Scientist: The target is a bacterial DUF3303 family protein: MLFMTIYTYEPKDREAVIKRRAEKGTMAPPGMKIVGEWSALTGGRVFRLVEVDDPRVMLGASAAWADLGKIESVLVMETEEVMKLFASR

The starting design is a 65-residue minibinder: MSAEERRRRLLLQEAVVNVAESYLSRKGGSDIEKTYDAMDRAFDLIDAGHDDKDELVRAVKRELS

Folding the sequences together gives this model.
């Protein structure tokens, strides 16, 4: 399963978010592969594309960051795969 | 399992993850064990064939309230 995770933090929390990322790394739990991570150049958002076999694993990463911001995850699939899946109908 | 059943199952799993993440964000991460327990029960219902998204979401929210 692929999730696009959107992490949003307030400007007052930016320094703490940056410090934790620098000191602790991604804090990805066992069973999570971070496929990519992008920081918005403006505003307080970080985007992670993650791969998990068990969706329960998502909370391990969420718990590590939930105190400094808000977390949303959207289940995604490569568009090419979506096209293949629905073309067989 | 049919393509439609797989899609429905994935949408149920997404809804449960989102409710759990939303709760953790509101609590600043403080209720992690309670949140895991609620999510696990909802996933077990999905695995058992429960397919009403709104009922699953309400059950998780009720357990966390």
């Amino acid at each position: 399963m692929l999730f696009m995770t959107i992490y949003t933090y307030e400007p007052k929390d930016r320094e703490a978010v940056i410090k934790r990322r620098a000191e602790k790394g991604t804090m990805a739990p066992p069973g999570m592969k971070i496929v990519g991570e992008w920081s918005a150049l403006t505003g307080g958002r970080v985007f992670r594309l993650v791969e998990v076999d068990d969706p329960r694993v998502m909370l391990g990463a969420s718990a590590a960051w939930a105190d400094l911001g808000k977390i949303e995850s959207v289940l995604v699939m490569e568009t090419e795969e979506v096209m293949k899946l629905f073309a067989s109908r | 399992m049919s393509a439609e059943e797989r899609r429905r199952r994935l949408l149920l799993q997404e809804a449960v993850v989102n409710v759990a993440e939303s709760y953790l964000s509101r609590k600043g991460g403080s209720d992690i064990e309670k949140t895991y327990d609620a999510m696990d029960r909802a996933f077990d219902l999905i695995d058992a064939g429960h397919d009403d998204k709104d009922e699953l979401v309400r059950a998780v929210k009720r357990e966390l309230s």

Colleague: All structures and binding effects here are predicted by computation, and none is measured.

Scientist: What does A20E do, in the binder's first helix?

Colleague: It is predicted to diminish binding sharply. A20 rests against the target's L59, whereas the mutant cannot be placed on the target with confidence. Glutamate probably brings too much bulk and charge to a snug, greasy spot. The starting design remains the incumbent, our best so far.

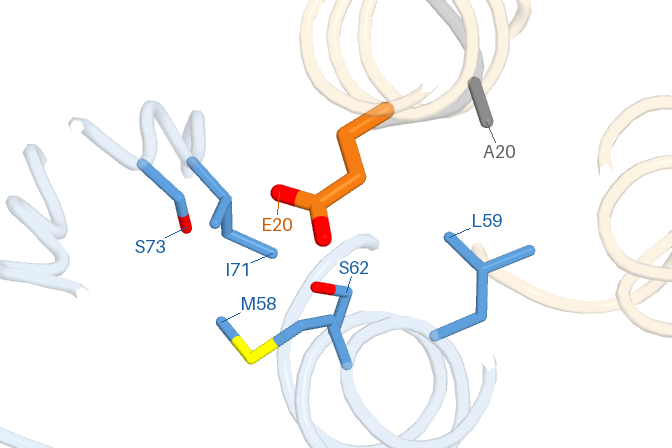
A20E laid onto the earlier design's pose, with the old side chain gray, the new one orange, and target M58, L59, S62, I71 and S73 blue. Only one of the repeated predictions is pictured each time, with dashes for its possible hydrogen bonds; some don't hold up in repeat predictions, and the text doesn't count them.

Scientist: And R6Q, near the start of that helix?

Colleague: Predicted binding is essentially unchanged, so the incumbent stays. Neither arginine nor glutamine keeps a steady contact with the target, which may be why the charge matters little.

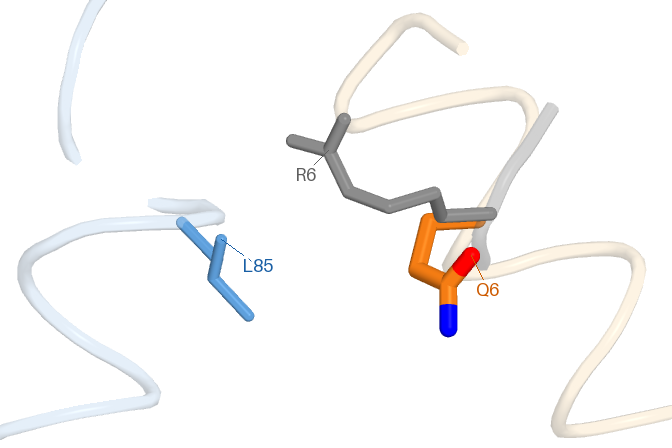
R6Q, shown with target L85.

Scientist: What about E14Y/Y36M, one substitution in each helix?

Colleague: The pair is predicted to diminish binding and is dropped. The binder's E14 lies against target L75 and hydrogen-bonds to its backbone, while the binder's Y36 touches target L59 and bonds to the backbone of G60. The mutant's placement is uncertain, so I can't say what replaces those contacts or which substitution is responsible.

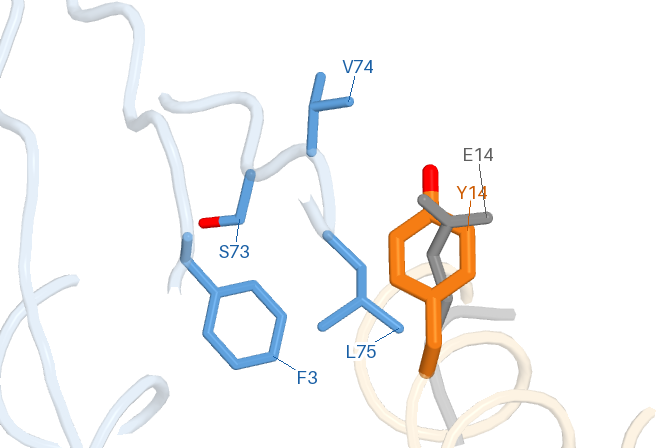
E14Y, shown with target F3, S73, V74 and L75.

Scientist: How does L10A/E21F fare, both in the first helix?

Colleague: It boosts predicted binding and becomes the incumbent. E21 hydrogen-bonded to the target's S62 and S73. F21 instead nestles between a target helix and strand, against M58, L59, S62, I71, E72 and S73. The smaller A10 keeps leucine's contact with target M1 and adds L75. Nearby, binder R7 gains target M77 and L85, and binder L11 gains L75.

Scientist: Is anything lost, and which substitution matters?

Colleague: Binder V17 leaves target M58, and binder D44 loses its salt bridge to target R56. Burying a ring in a partly hydrophobic groove could outweigh that, but alanine might also let the helix settle closer. The credit belongs to the pair.

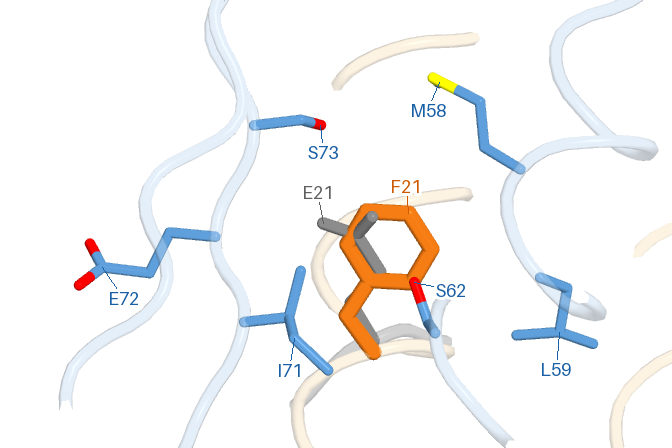
E21F, shown with target M58, L59, S62, I71, E72 and S73.

Scientist: What happens with M39W, in the second helix?

Colleague: The prediction is a large drop in binding, and we keep methionine. M39 fits against the target's R56 and L59, but with tryptophan no reliable complex emerges. A broad, rigid ring system probably can't occupy the space a flexible chain does.

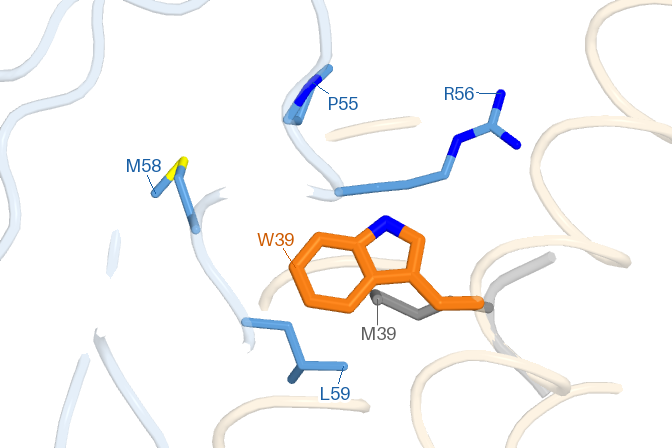
M39W, shown with target P55, R56, M58 and L59.

Scientist: And L24F, late in the first helix?

Colleague: That is predicted to diminish binding, so leucine stays. L24 touches the target's L59, S62 and A63, and phenylalanine trades S62 for A66. Binder F21 also loses target S62 and S73, and binder R7 loses target M77. The larger ring may nudge the helix out of its seat.

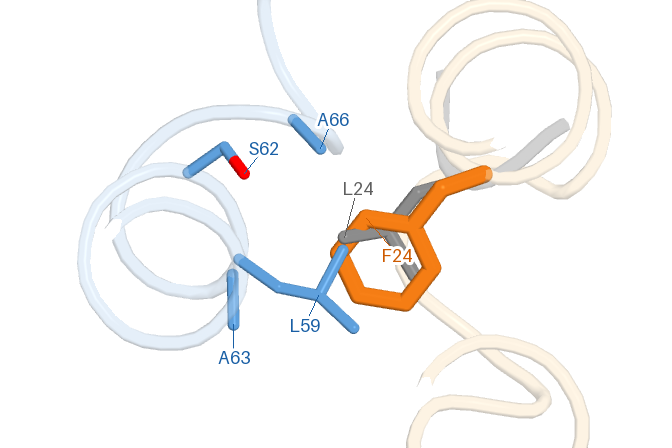
L24F, shown with target L59, S62, A63 and A66.

Scientist: What does E14N do?

Colleague: A boost in binding is predicted, making this mutant the incumbent. Glutamate lay against the target's F3, V74 and L75, bonding to the L75 backbone. Asparagine keeps F3 and shifts to S73, hydrogen-bonding to both its backbone and side chain. Binder S25 also gains a bond to the backbone of target G69. A short, neutral amide can both donate and accept hydrogen bonds, which plausibly suits this strand's edge.

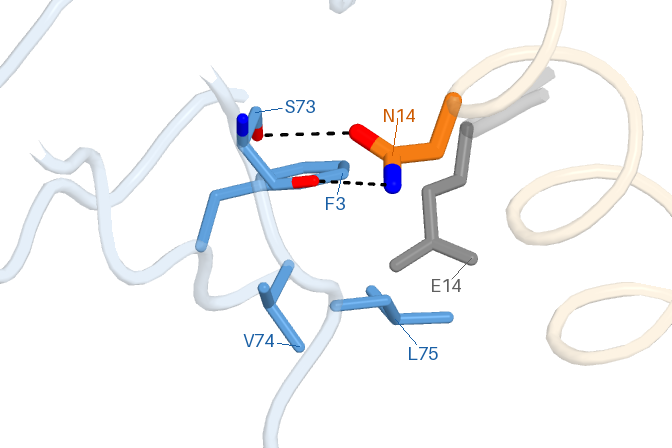
E14N, shown with target F3, S73, V74 and L75.

Scientist: What about L24I?

Colleague: Isoleucine is predicted to boost binding and is carried forward. The contacts don't explain it: both side chains touch the target's L59 and A63 in this background, and binder I32 even loses its contact with A63.

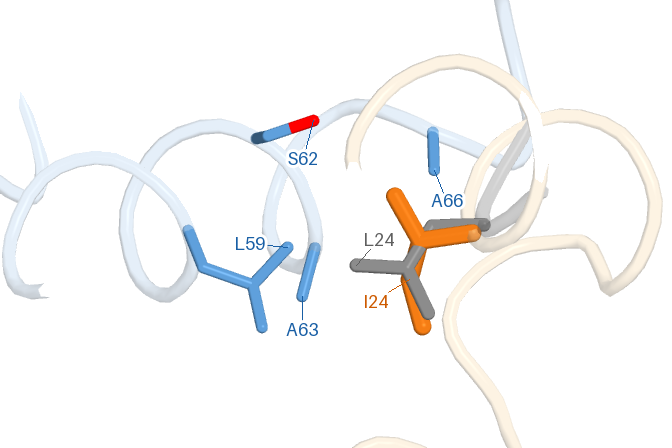
L24I, shown with target L59, S62, A63 and A66.

Scientist: And I32Y/D40S, both in the second helix?

Colleague: Together they boost predicted binding, giving a new incumbent. I32 only grazed the target's L59 and A63, whereas tyrosine settles against L59 and G60. Serine replaces aspartate's salt bridge to target R56 with a hydrogen bond, and binder Y36 loses its bond to the G60 backbone. Glycine leaves room for a ring to approach the target helix, which may help, though neither substitution is isolated.

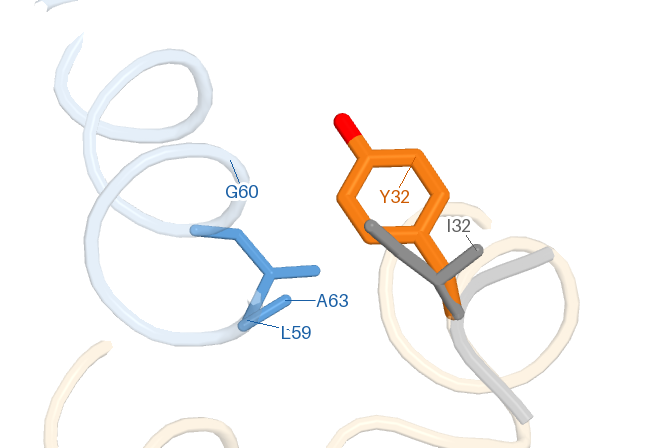
I32Y, shown with target L59, G60 and A63.

Scientist: How does F21Q/M39F compare?

Colleague: It is predicted to diminish binding greatly, and the incumbent stands. The binder's F21 filled the groove between target M58 and I71, and its M39 met target R56 and L59. The mutant has no dependable modelled position. Glutamine removes hydrophobic surface, while phenylalanine might crowd position 39 as tryptophan seemed to. Either or both could be responsible.

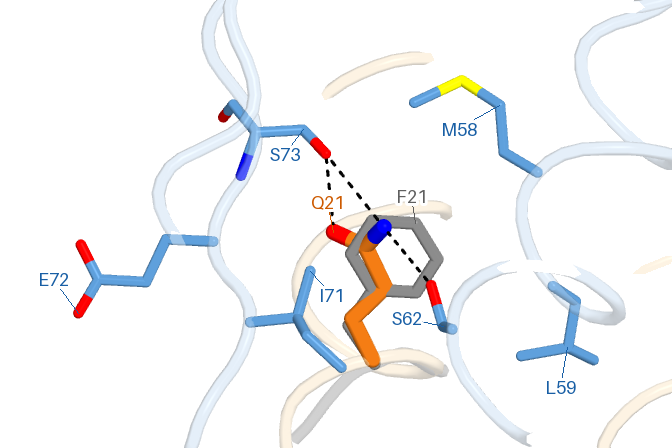
F21Q, shown with target M58, L59, S62, I71, E72 and S73.

Scientist: What of Q13I, in the first helix?

Colleague: Predicted binding falls steeply, so glutamine stays. Isoleucine keeps glutamine's contact with the target's P55 and adds M1. Binder N14 gains contact and a backbone bond with target L75, and binder V17 reaches target F3. However, binder A10 loses M1 and L75, and binder L11 loses L75 too. The branched side chain may displace that end of the helix, though these exchanges don't clearly explain so large a drop.

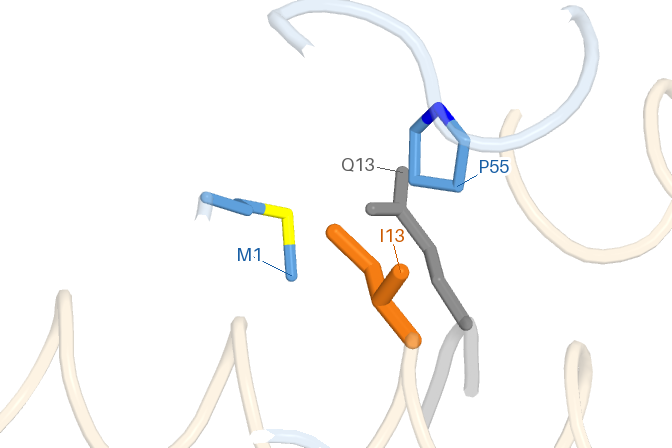
Q13I, shown with target M1 and P55.

Scientist: And G29Q, in the loop between the binder's helices?

Colleague: It leaves predicted binding about level and isn't kept. Glycine brushed the target's A63 and A66, and glutamine makes firmer contact with A63. Meanwhile binder F21 loses target E72 and S73, and binder I24 loses target L59, so gains and losses may cancel.

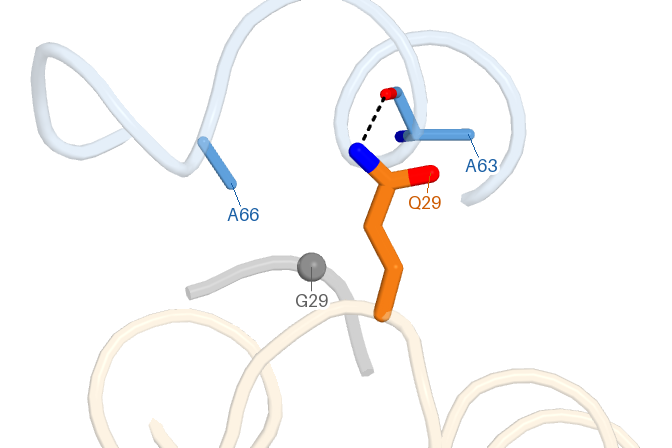
G29Q, shown with target A63 and A66.

Scientist: What does N14K do?

Colleague: Lysine is predicted to diminish binding severely, and asparagine is retained. It touches the target's F3 and L75 but gives up asparagine's hydrogen bonds to S73. Binder S25 gains a bond to the backbone of target I71, yet binder R7, A10 and Q13 lose target M77, L75 and P55, respectively. A long, charged chain seems a poor substitute for the compact amide.

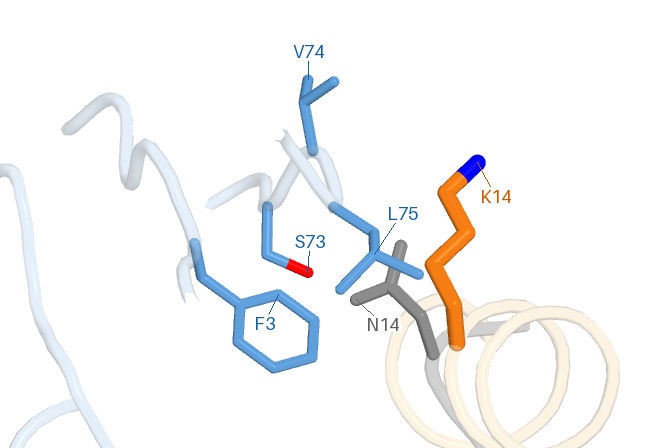
N14K, shown with target F3, S73, V74 and L75.

Scientist: And Y36F?

Colleague: There is no appreciable change in predicted binding, so tyrosine stays. Both rings lie against the target's R56 and L59. The incumbent has already lost the bond to target G60, and the hydroxyl appears dispensable here.

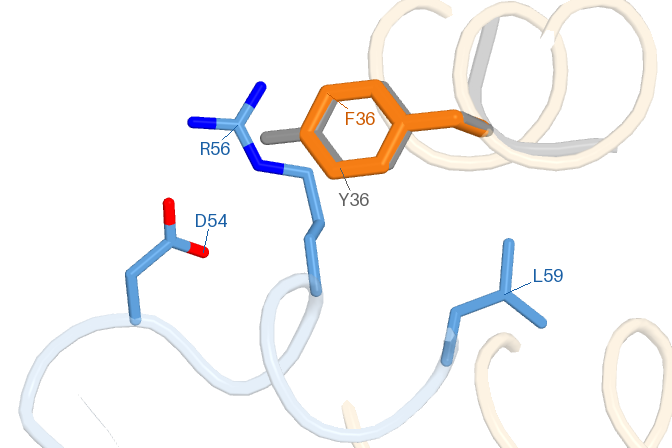
Y36F, shown with target D54, R56 and L59.

Scientist: How about I24V?

Colleague: Binding is predicted to hold roughly steady, and we keep isoleucine. Valine touches the target's S62 in place of L59 and A63. Both residues branch at the beta carbon, unlike leucine and phenylalanine, so that compact shape may matter more than the exact contacts.

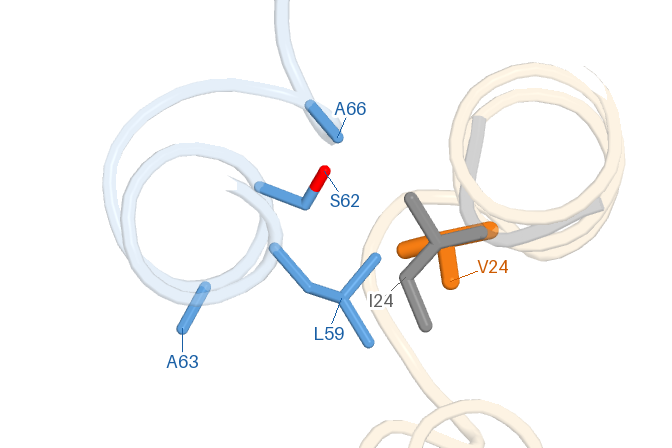
I24V, shown with target L59, S62, A63 and A66.

Scientist: And F21Y?

Colleague: It comes out about even in predicted binding, leaving the incumbent in place. Tyrosine keeps the ring's contacts except target S73 and adds a hydrogen bond to the backbone of target M58. Binder D44 regains its salt bridge to target R56, but binder V17 loses target P55, and binder I24 loses target L59 and A63. The extra polar contacts seem to bring no net advantage.

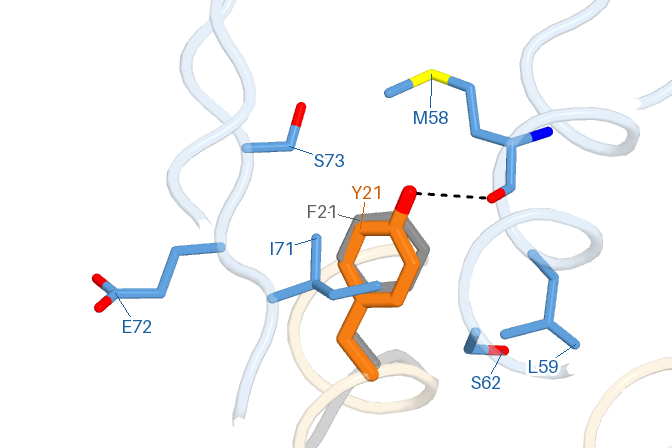
F21Y, shown with target M58, L59, S62, I71, E72 and S73.

Scientist: Which design is best overall?

Colleague: The incumbent, carrying L10A/E14N/E21F/L24I/I32Y/D40S. It is predicted to bind far better than the starting design, with a confidently modelled interface.

Its sequence is: MSAEERRRRALLQNAVVNVAFSYISRKGGSDYEKTYDAMSRAFDLIDAGHDDKDELVRAVKRELS

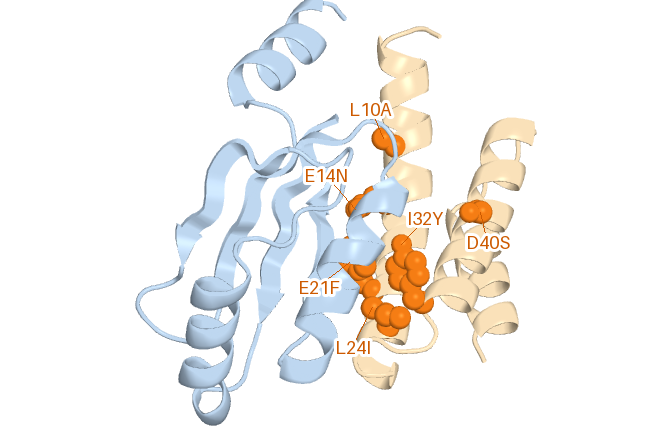
The final complex, with the target pale blue, the binder pale orange, and side chains that differ from the start as orange spheres.

Scientist: So what does this target want from a binder?

Colleague: The predictions favor hydrophobic cover around the target's L59, with polar anchoring at its S73. On the binder, that means phenylalanine or tyrosine at 21 in the groove, small alanine at 20, isoleucine or valine at 24, and flexible methionine at 39. Either phenylalanine or tyrosine serves at 36. Asparagine suits 14, joining binder N18 in bonding to the S73 backbone.

At the edges, binder Q13 meets target P55, A10 lies against target M1 and L75, Y32 covers target L59 and G60, and S40 bonds to target R56. Of these, A10, Y32 and S40 are supported only as parts of paired substitutions, as is the original move to a ring at 21.

The predictions argue against glutamate at binder position 20, lysine at 14, isoleucine at 13, phenylalanine at 24 and tryptophan at 39, as well as the pairs E14Y/Y36M and F21Q/M39F. They favor side chains that fit the available space while leaving neighboring contacts intact.